Designing a minibinder against Helicobacter pylori triosephosphate isomerase

A phenylalanine stood out from one of the target's helices, its ring touched by both a strand and a helix of the starting binder. It belonged to triosephosphate isomerase, a glycolytic enzyme, here from Helicobacter pylori.

The target sequence, which may cover only part of the enzyme: MTKIAMANFKSAMPIFKSHAYLKELEKTLKPQHFDRVFVFPDFLGLLPNSFLHFTLGVQNAYPRDCGAFTGEITSKHLEELKIHTLLIGHSERRVLLKESPSFLKEKFDFFKSKILKLFIVLAKN

The starting minibinder, 67 residues long: MYEELKKKYPDVKRVEDEEGNIYYFIPQGDREIIIYVQANPDFGGFSSEEYEKLYESDVKNVLKILN

In silico complex, binder last:
């Protein structure tokens, strides 16, 4: 049976607590307990990705490589951090931030060839 | 959803974790698309009806996006 652990920090983890958590997890995580481990800090809670025992990902990114997109995280930022895992379409973004289905498609079309692990999020009730 | 995905992506794998979240792993060569279905989404101020409407729309939209 495949065992998966997934932690989405959303906007709930203090920045430096997030950094400390990632470093401690790298030291203590044993591969025999899980087949896949995914961790998604917010952008300020990230570190440059040197982690071998879990997959570090990003909660959102803008569907461009770089440019005049004040406040946005782009694929050039992810490349510099060596992060290759991304969530798109989280229900909180669709409900709270009003992200449209066409914008989700734009993100998918842009990132599907650039990201190693692309998560598309659905909410089951 | 699994059966619909298998029609287009025969190599799709379905995994359910202990919390009831479902992962559909769709291999794309050296990459993966992962449809992540949250069992119990938690954000303030939203009713179960709002989540139900999101889920039905989301499944249709995701299947459309993958085409």
């Amino acid at each position: 049976m495949t065992k998966i652990a997934m932690a989405n920090f959303k906007s709930a983890m203090p920045i430096f607590k997030s950094h400390a958590y990632l470093k401690e997890l790298e030291k203590t995580l044993k591969p025999q307990h899980f087949d896949r481990v995914f961790v998604f800090p917010d952008f300020l809670g990230l570190l440059p990705n040197s982690f071998l025992h879990f997959t570090l990902g990003v909660q959102n990114a803008y569907p461009r490589d770089c440019g005049a997109f004040t406040g946005e995280i782009t694929s050039k930022h992810l490349e510099e951090l060596k992060i290759h895992t991304l969530l798109i379409g989280h229900s909180e973004r669709r409900v709270l931030l009003k992200e449209s289905p066409s914008f989700l498609k734009e993100k998918f079309d842009f990132f599907k060839s650039k990201i190693l692990k692309l998560f598309i999020v659905l909410a089951k009730n | 959803m699994y059966e619909e995905l298998k029609k287009k992506y025969p190599d799709v794998k379905r995994v359910e974790d202990e919390e009831g979240n479902i992962y559909y792993f769709i291999p794309q060569g050296d990459r993966e698309i992962i449809i992540y279905v949250q069992a119990n989404p938690d954000f303030g101020g939203f009713s179960s009806e709002e989540y139900e409407k999101l889920y039905e729309s989301d499944v249709k939209n995701v299947l459309k996006i993958l085409n």

That phenylalanine was Phe108. Beside it, the binder's third strand paired with the target strand running from Lys117 to Lys124, while the binder's second helix lay across the target's Arg94, Leu122 and Phe108. All structures here were predicted, and every statement about binding rests on a computed assessment of their interfaces, not on measurement. Each candidate was made by mutating the best binder so far, called the template.

Candidate 1. With Ala39Lys, in the third strand, predicted binding was stronger. Alanine and lysine both only grazed the target's Lys124, so direct contacts did not explain the gain. Nearby, however, binder Asn40 gained a backbone hydrogen bond to Lys124, and binder Ser48 a hydrogen bond to the target's Asn125, while packing against the target's Leu122 was rearranged. The mutation may have helped its neighbours extend the strand pairing. This candidate became the template.

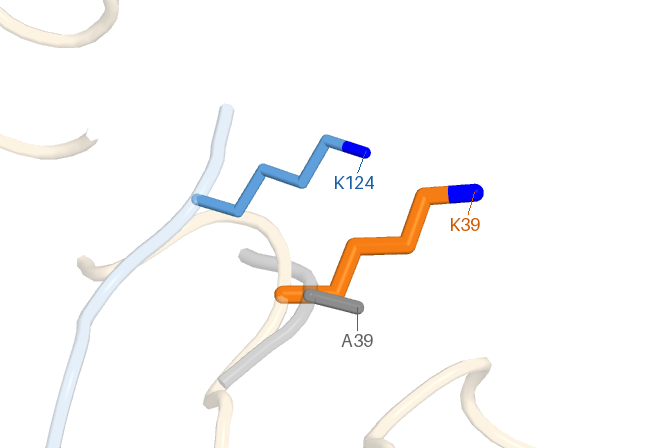
Ala39Lys beside the target's Lys124, with the old side chain in gray, the new one in orange and the target in blue. The close-ups each come from a single predicted structure, whose polar contacts are dashed; the text counts only contacts that most of the models share.

Candidate 2. Ile34Val left predicted binding about the same. The shorter side chain lost touch with the target's Lys117 but still met Phe119, and its backbone remained bonded to Leu118 and Ile120. Both amino acids are beta-branched and suit a strand, which may explain the tolerance. The template kept Ile34.

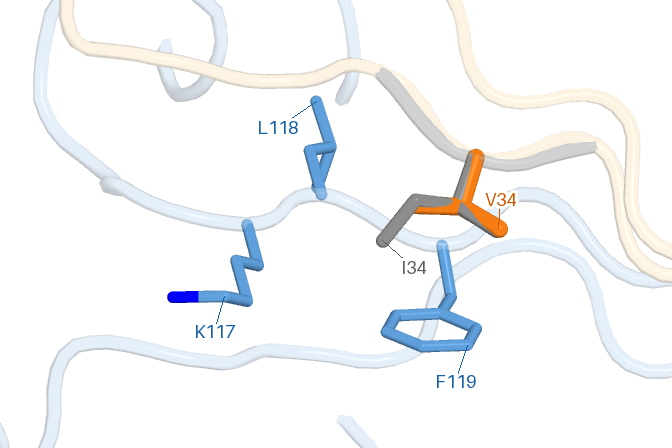
Ile34Val with the target's Lys117, Leu118 and Phe119.

Candidate 3. Val15Ile, in the first strand, was expected to bind about as well as the template. Isoleucine rested against the target's Thr2 and Ile4 just as valine had. Its extra carbon found no new partner, and the mutation was not kept.

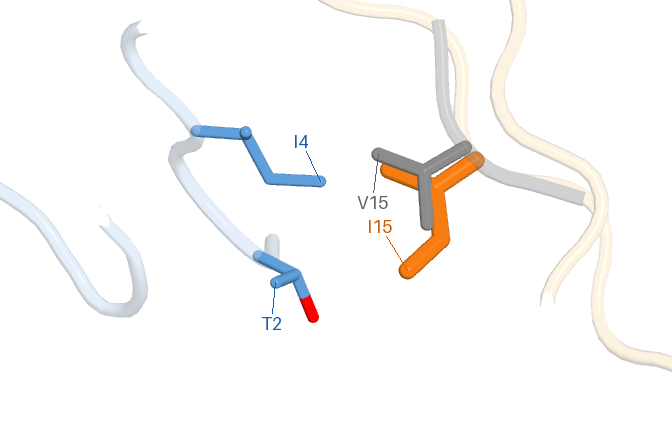
Val15Ile next to the target's Thr2 and Ile4.

Candidate 4. Val15Tyr/Asp58Met made no clear difference to predicted binding. Tyrosine kept valine's contacts with the target's Thr2 and Ile4. In the second helix, Asp58 had formed a salt bridge with the target's Arg94 and touched Leu122; methionine lay against both and reached Ala123. Binder Ser48 also lost its hydrogen bond to the target's Asn125. Added packing may have balanced the lost polar contacts, and the template stayed as it was.

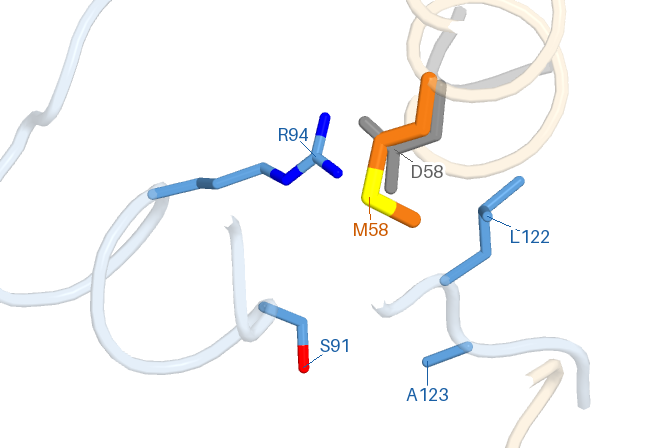
Asp58Met among the target's Ser91, Arg94, Leu122 and Ala123.

Candidate 5. Arg31Gly was expected to be a far weaker binder. At the start of the third strand, arginine had hydrogen-bonded to the backbone of the target's Lys112 and lain along Ser113, Ile115 and Leu116. With glycine, the binder adopted a different pose, in which position 31 bonded to the backbone of Lys124, at the opposite end of the target strand. Arginine probably helped hold the strands in register, something a flexible residue without a side chain would do poorly. Arg31 stayed.

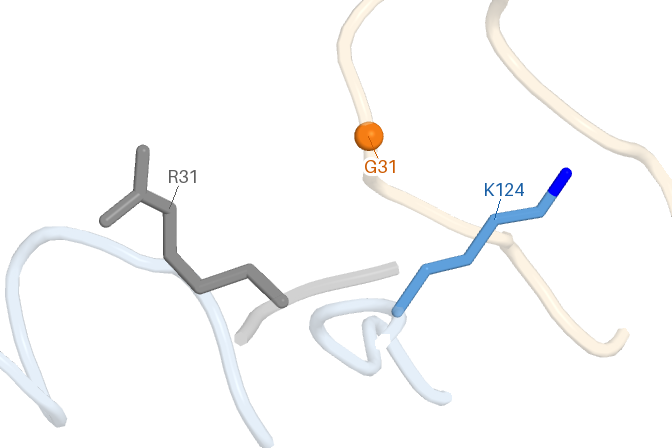
Arg31Gly near the target's Lys124, with the old binder laid onto the new pose.

Candidate 6. After Tyr23Phe, in the second strand, predicted binding was essentially unchanged. Either ring covered the target's Ile4, Met6 and Phe119, suggesting that the hydroxyl added little on this hydrophobic patch. The template retained tyrosine.

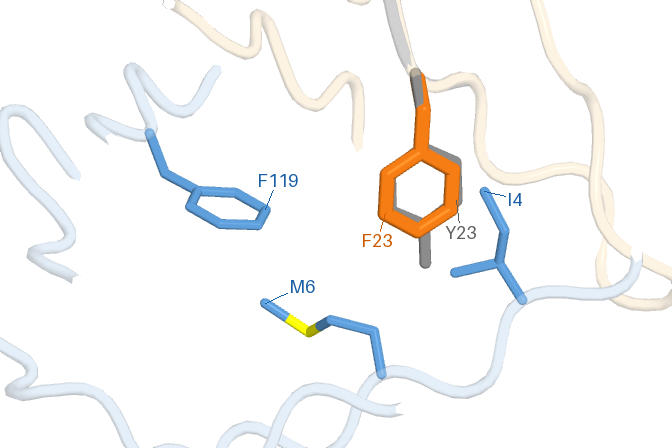
Tyr23Phe with the target's Ile4, Met6 and Phe119.

Candidate 7. Val15Phe/Pro41Leu came out level with the template in predicted binding. Phenylalanine met the target's Thr2 and Ile4, like the other residues tried there. In the loop after the third strand, proline had touched the target's Ala123, whereas leucine found no lasting partner. Elsewhere, binder Gln38 gained a hydrogen bond to the target's His90, and binder Tyr36 replaced Tyr23 against the target's Phe119. These small shifts may have cancelled out, and neither mutation was carried forward.

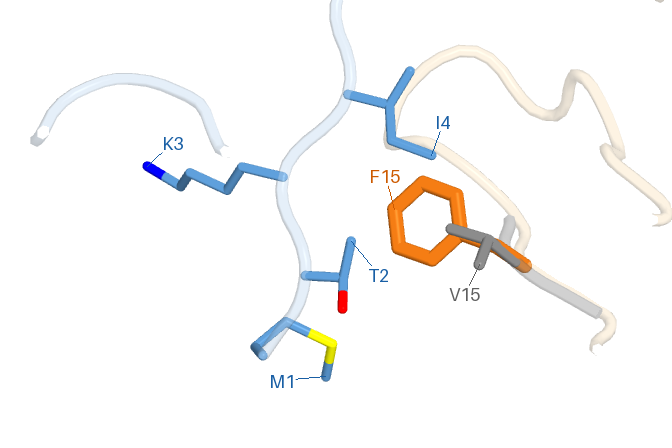
Val15Phe beside the target's Met1, Thr2, Lys3 and Ile4.

Candidate 8. Tyr36Ile was expected to be neither a stronger nor a weaker binder. Isoleucine preserved the backbone bonds to the target's Ile120 and Leu122 and the contacts with Met6 and Val121. It also reached the target's Phe119, which binder Tyr23 no longer touched. A smaller hydrophobic residue apparently served as well in the middle of this strand, but the template was left alone.

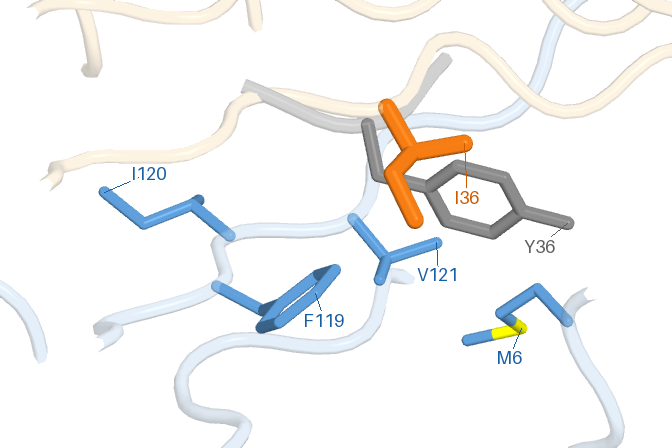
Tyr36Ile with the target's Met6, Phe119, Ile120 and Val121.

Candidate 9. With Met1Lys/Ile33Glu, predicted binding was far weaker. Binder Met1 had touched the target's Leu122, and Ile33 had sat against the target's Phe108. The mutated binder could not be placed reliably, so there were no new contacts to interpret. Burying a glutamate beside an aromatic ring is a plausible cause, but both mutations swapped a hydrophobic side chain for a charged one, and either could have been responsible. Both were dropped.

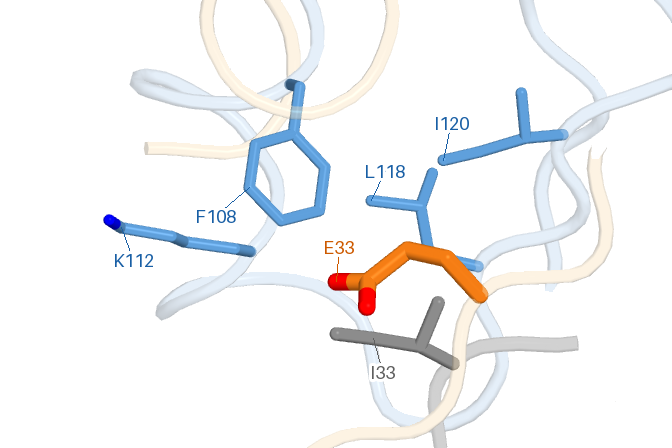
Ile33Glu laid onto the earlier design's pose, with the target's Phe108, Lys112, Leu118 and Ile120.

Candidate 10. Phe43Leu/Ile65Met was expected to be a stronger binder. In the binder's loop, leucine kept phenylalanine's contacts with the target's Ser91 and Glu92 but not Val95. Near the end of the second helix, methionine held isoleucine's contacts with the target's Leu104, Lys105 and Phe108 and extended to Ile120. Its long, flexible side chain may fit better between the target's helix and strand, although this pair could not show which mutation mattered. Both entered the template.

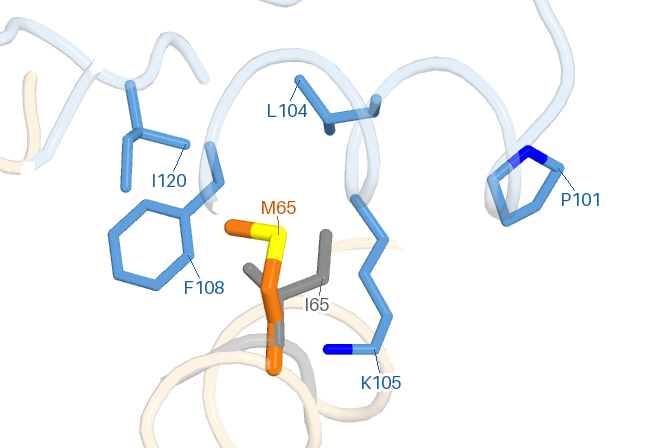
Ile65Met among the target's Pro101, Leu104, Lys105, Phe108 and Ile120.

Candidate 11. Val62Gln, in the second helix, made predicted binding weaker. Glutamine kept valine's contacts with the target's Ile120 and Leu122 and even added a hydrogen bond to the backbone of Val121. That bond may not have repaid the cost of taking an amide out of water and placing it among hydrophobic side chains. Val62 remained.

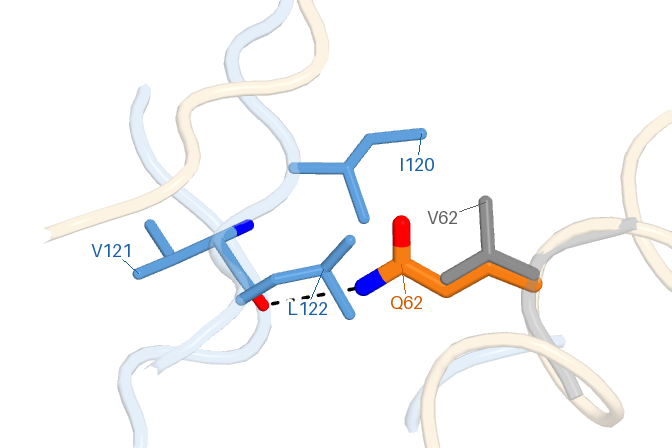
Val62Gln with the target's Ile120, Val121 and Leu122.

Candidate 12. For Gln38Glu/Leu43Phe, predicted binding hardly moved. Glutamate kept glutamine's hydrogen bond to the target's His90 and added a salt bridge with Lys10, while the restored phenylalanine regained the target's Val95. Binder Val37 lost contact with the target's Lys124. Either the new contacts were worth little or the mutations pulled in opposite directions. The template did not change.

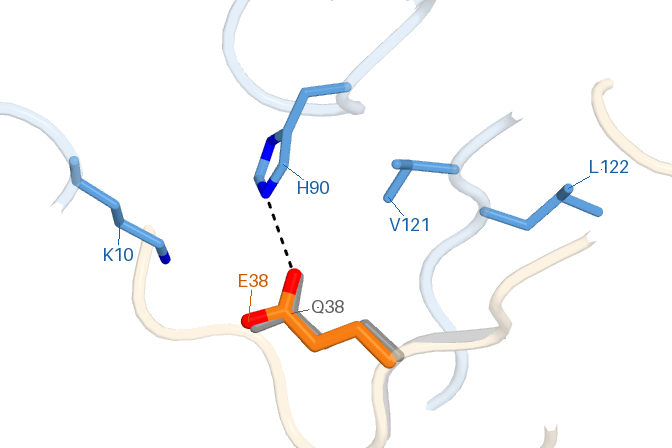
Gln38Glu with the target's Lys10, His90, Val121 and Leu122.

Candidate 13. Ile34Ala/Gln38Leu was expected to be a weaker binder. Both positions kept their backbone pairing, but alanine lost the target's Lys117 while still touching Phe119, and leucine leaned on the target's His90 without glutamine's hydrogen bond. Valine at 34 had also lost Lys117 without clear harm, so that alone was an unlikely cause. Alanine's small size and lower strand preference, the missing hydrogen bond, or both may have mattered. The pair was set aside.

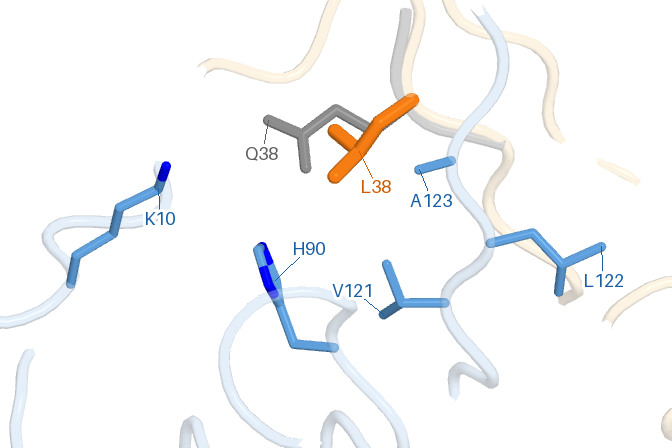
Gln38Leu with the target's Lys10, His90, Val121, Leu122 and Ala123.

Candidate 14. Tyr23Val/Glu32Asp gave far weaker predicted binding. Tyrosine had covered the target's Ile4, Met6 and Phe119, none of which valine consistently reached. Aspartate kept the backbone bonds to the target's Leu116 and Leu118 but traded glutamate's salt bridge with Arg36 for one with Lys117. Contacts also slipped at binder Arg31, Leu43 and Val62. Both new side chains may have been too short for their old partners, though their effects could not be separated. Neither was kept.

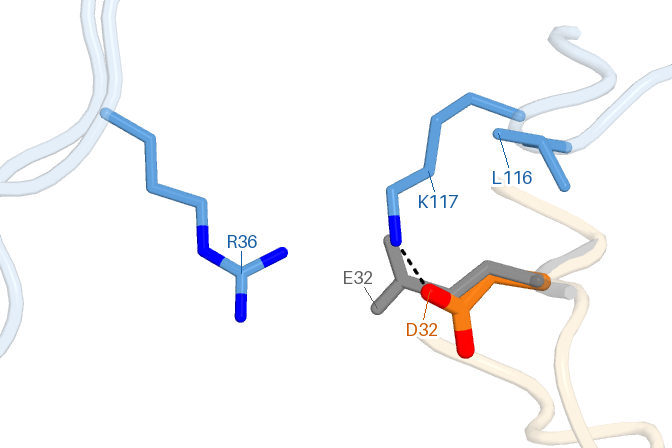
Glu32Asp with the target's Arg36, Leu116 and Lys117.

Candidate 15. Gln38Glu, on its own, made predicted binding stronger. Glutamate retained the hydrogen bond to the target's His90 and the backbone bonds to Leu122 and Lys124. Its charge added a salt bridge with the target's Lys10, the likely source of the gain. Candidate 12 differed only in having Phe43, which suggests that phenylalanine had cancelled this benefit despite touching the target's Val95. Glu38 joined the template.

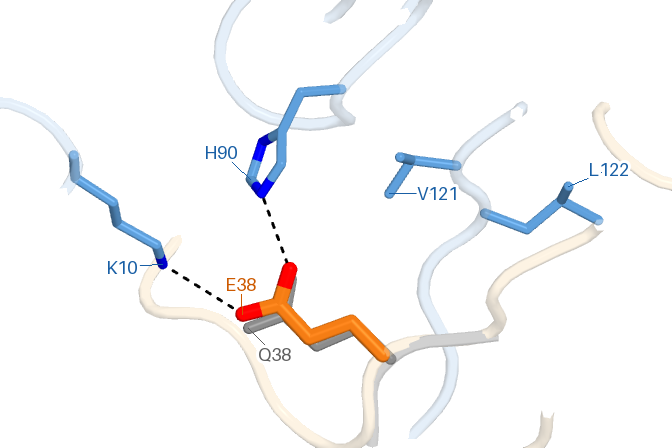
Gln38Glu beside the target's Lys10, His90, Val121 and Leu122.

Candidate 16. Phe46Leu left predicted binding much as it was. In the binder's loop, phenylalanine had rested on the target's Val95, while leucine made no persistent contact. That interaction seemed to contribute little, and the template kept Phe46.

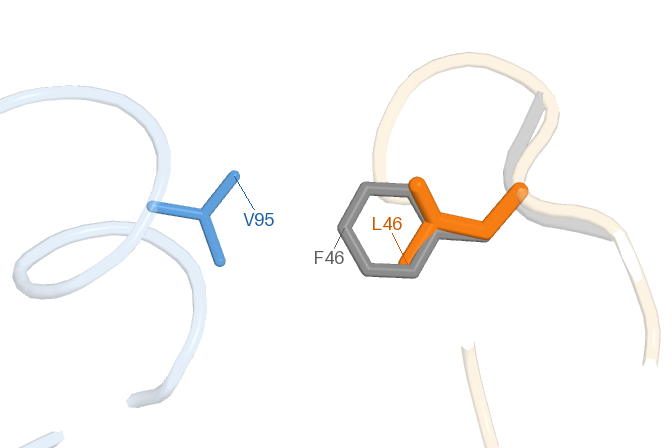
Phe46Leu near the target's Val95.

The best design overall was candidate 15, carrying Gln38Glu/Ala39Lys/Phe43Leu/Ile65Met. Its interface was predicted with confidence, and it was expected to be a far stronger binder than the starting design.

Its sequence: MYEELKKKYPDVKRVEDEEGNIYYFIPQGDREIIIYVEKNPDLGGFSSEEYEKLYESDVKNVLKMLN

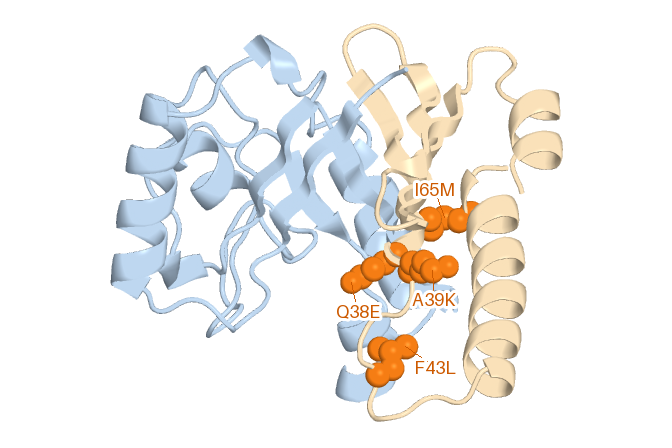
The whole final complex, with the target in pale blue, the binder in pale orange and the side chains that differ from the start as orange spheres.

Against this target, the predictions favored a binder strand paired with the target's backbone from Leu116 to Lys124 and secured at both ends. At one end, binder Arg31 lay along a target loop and Glu32 reached the target's Arg36. At the other, glutamate at 38 met the target's Lys10 and His90, and lysine at 39 helped, apparently indirectly.

Around that strand they favored hydrophobic binder residues: an aromatic ring at 23 over the target's Ile4 and Phe119, isoleucine at 33 and methionine at 65 against the target's Phe108, valine at 62 on the target's Leu122, and leucine at 43. The evidence for positions 32, 33 and 65, and for needing a ring at 23, came only from paired mutations. Positions 15, 36 and 46 accepted other hydrophobic residues, and 34 accepted valine. The predictions disfavored glycine at 31 and glutamine at 62, along with three combinations: charges at 1 and 33, shorter side chains at 23 and 32, and alanine at 34 with leucine at 38.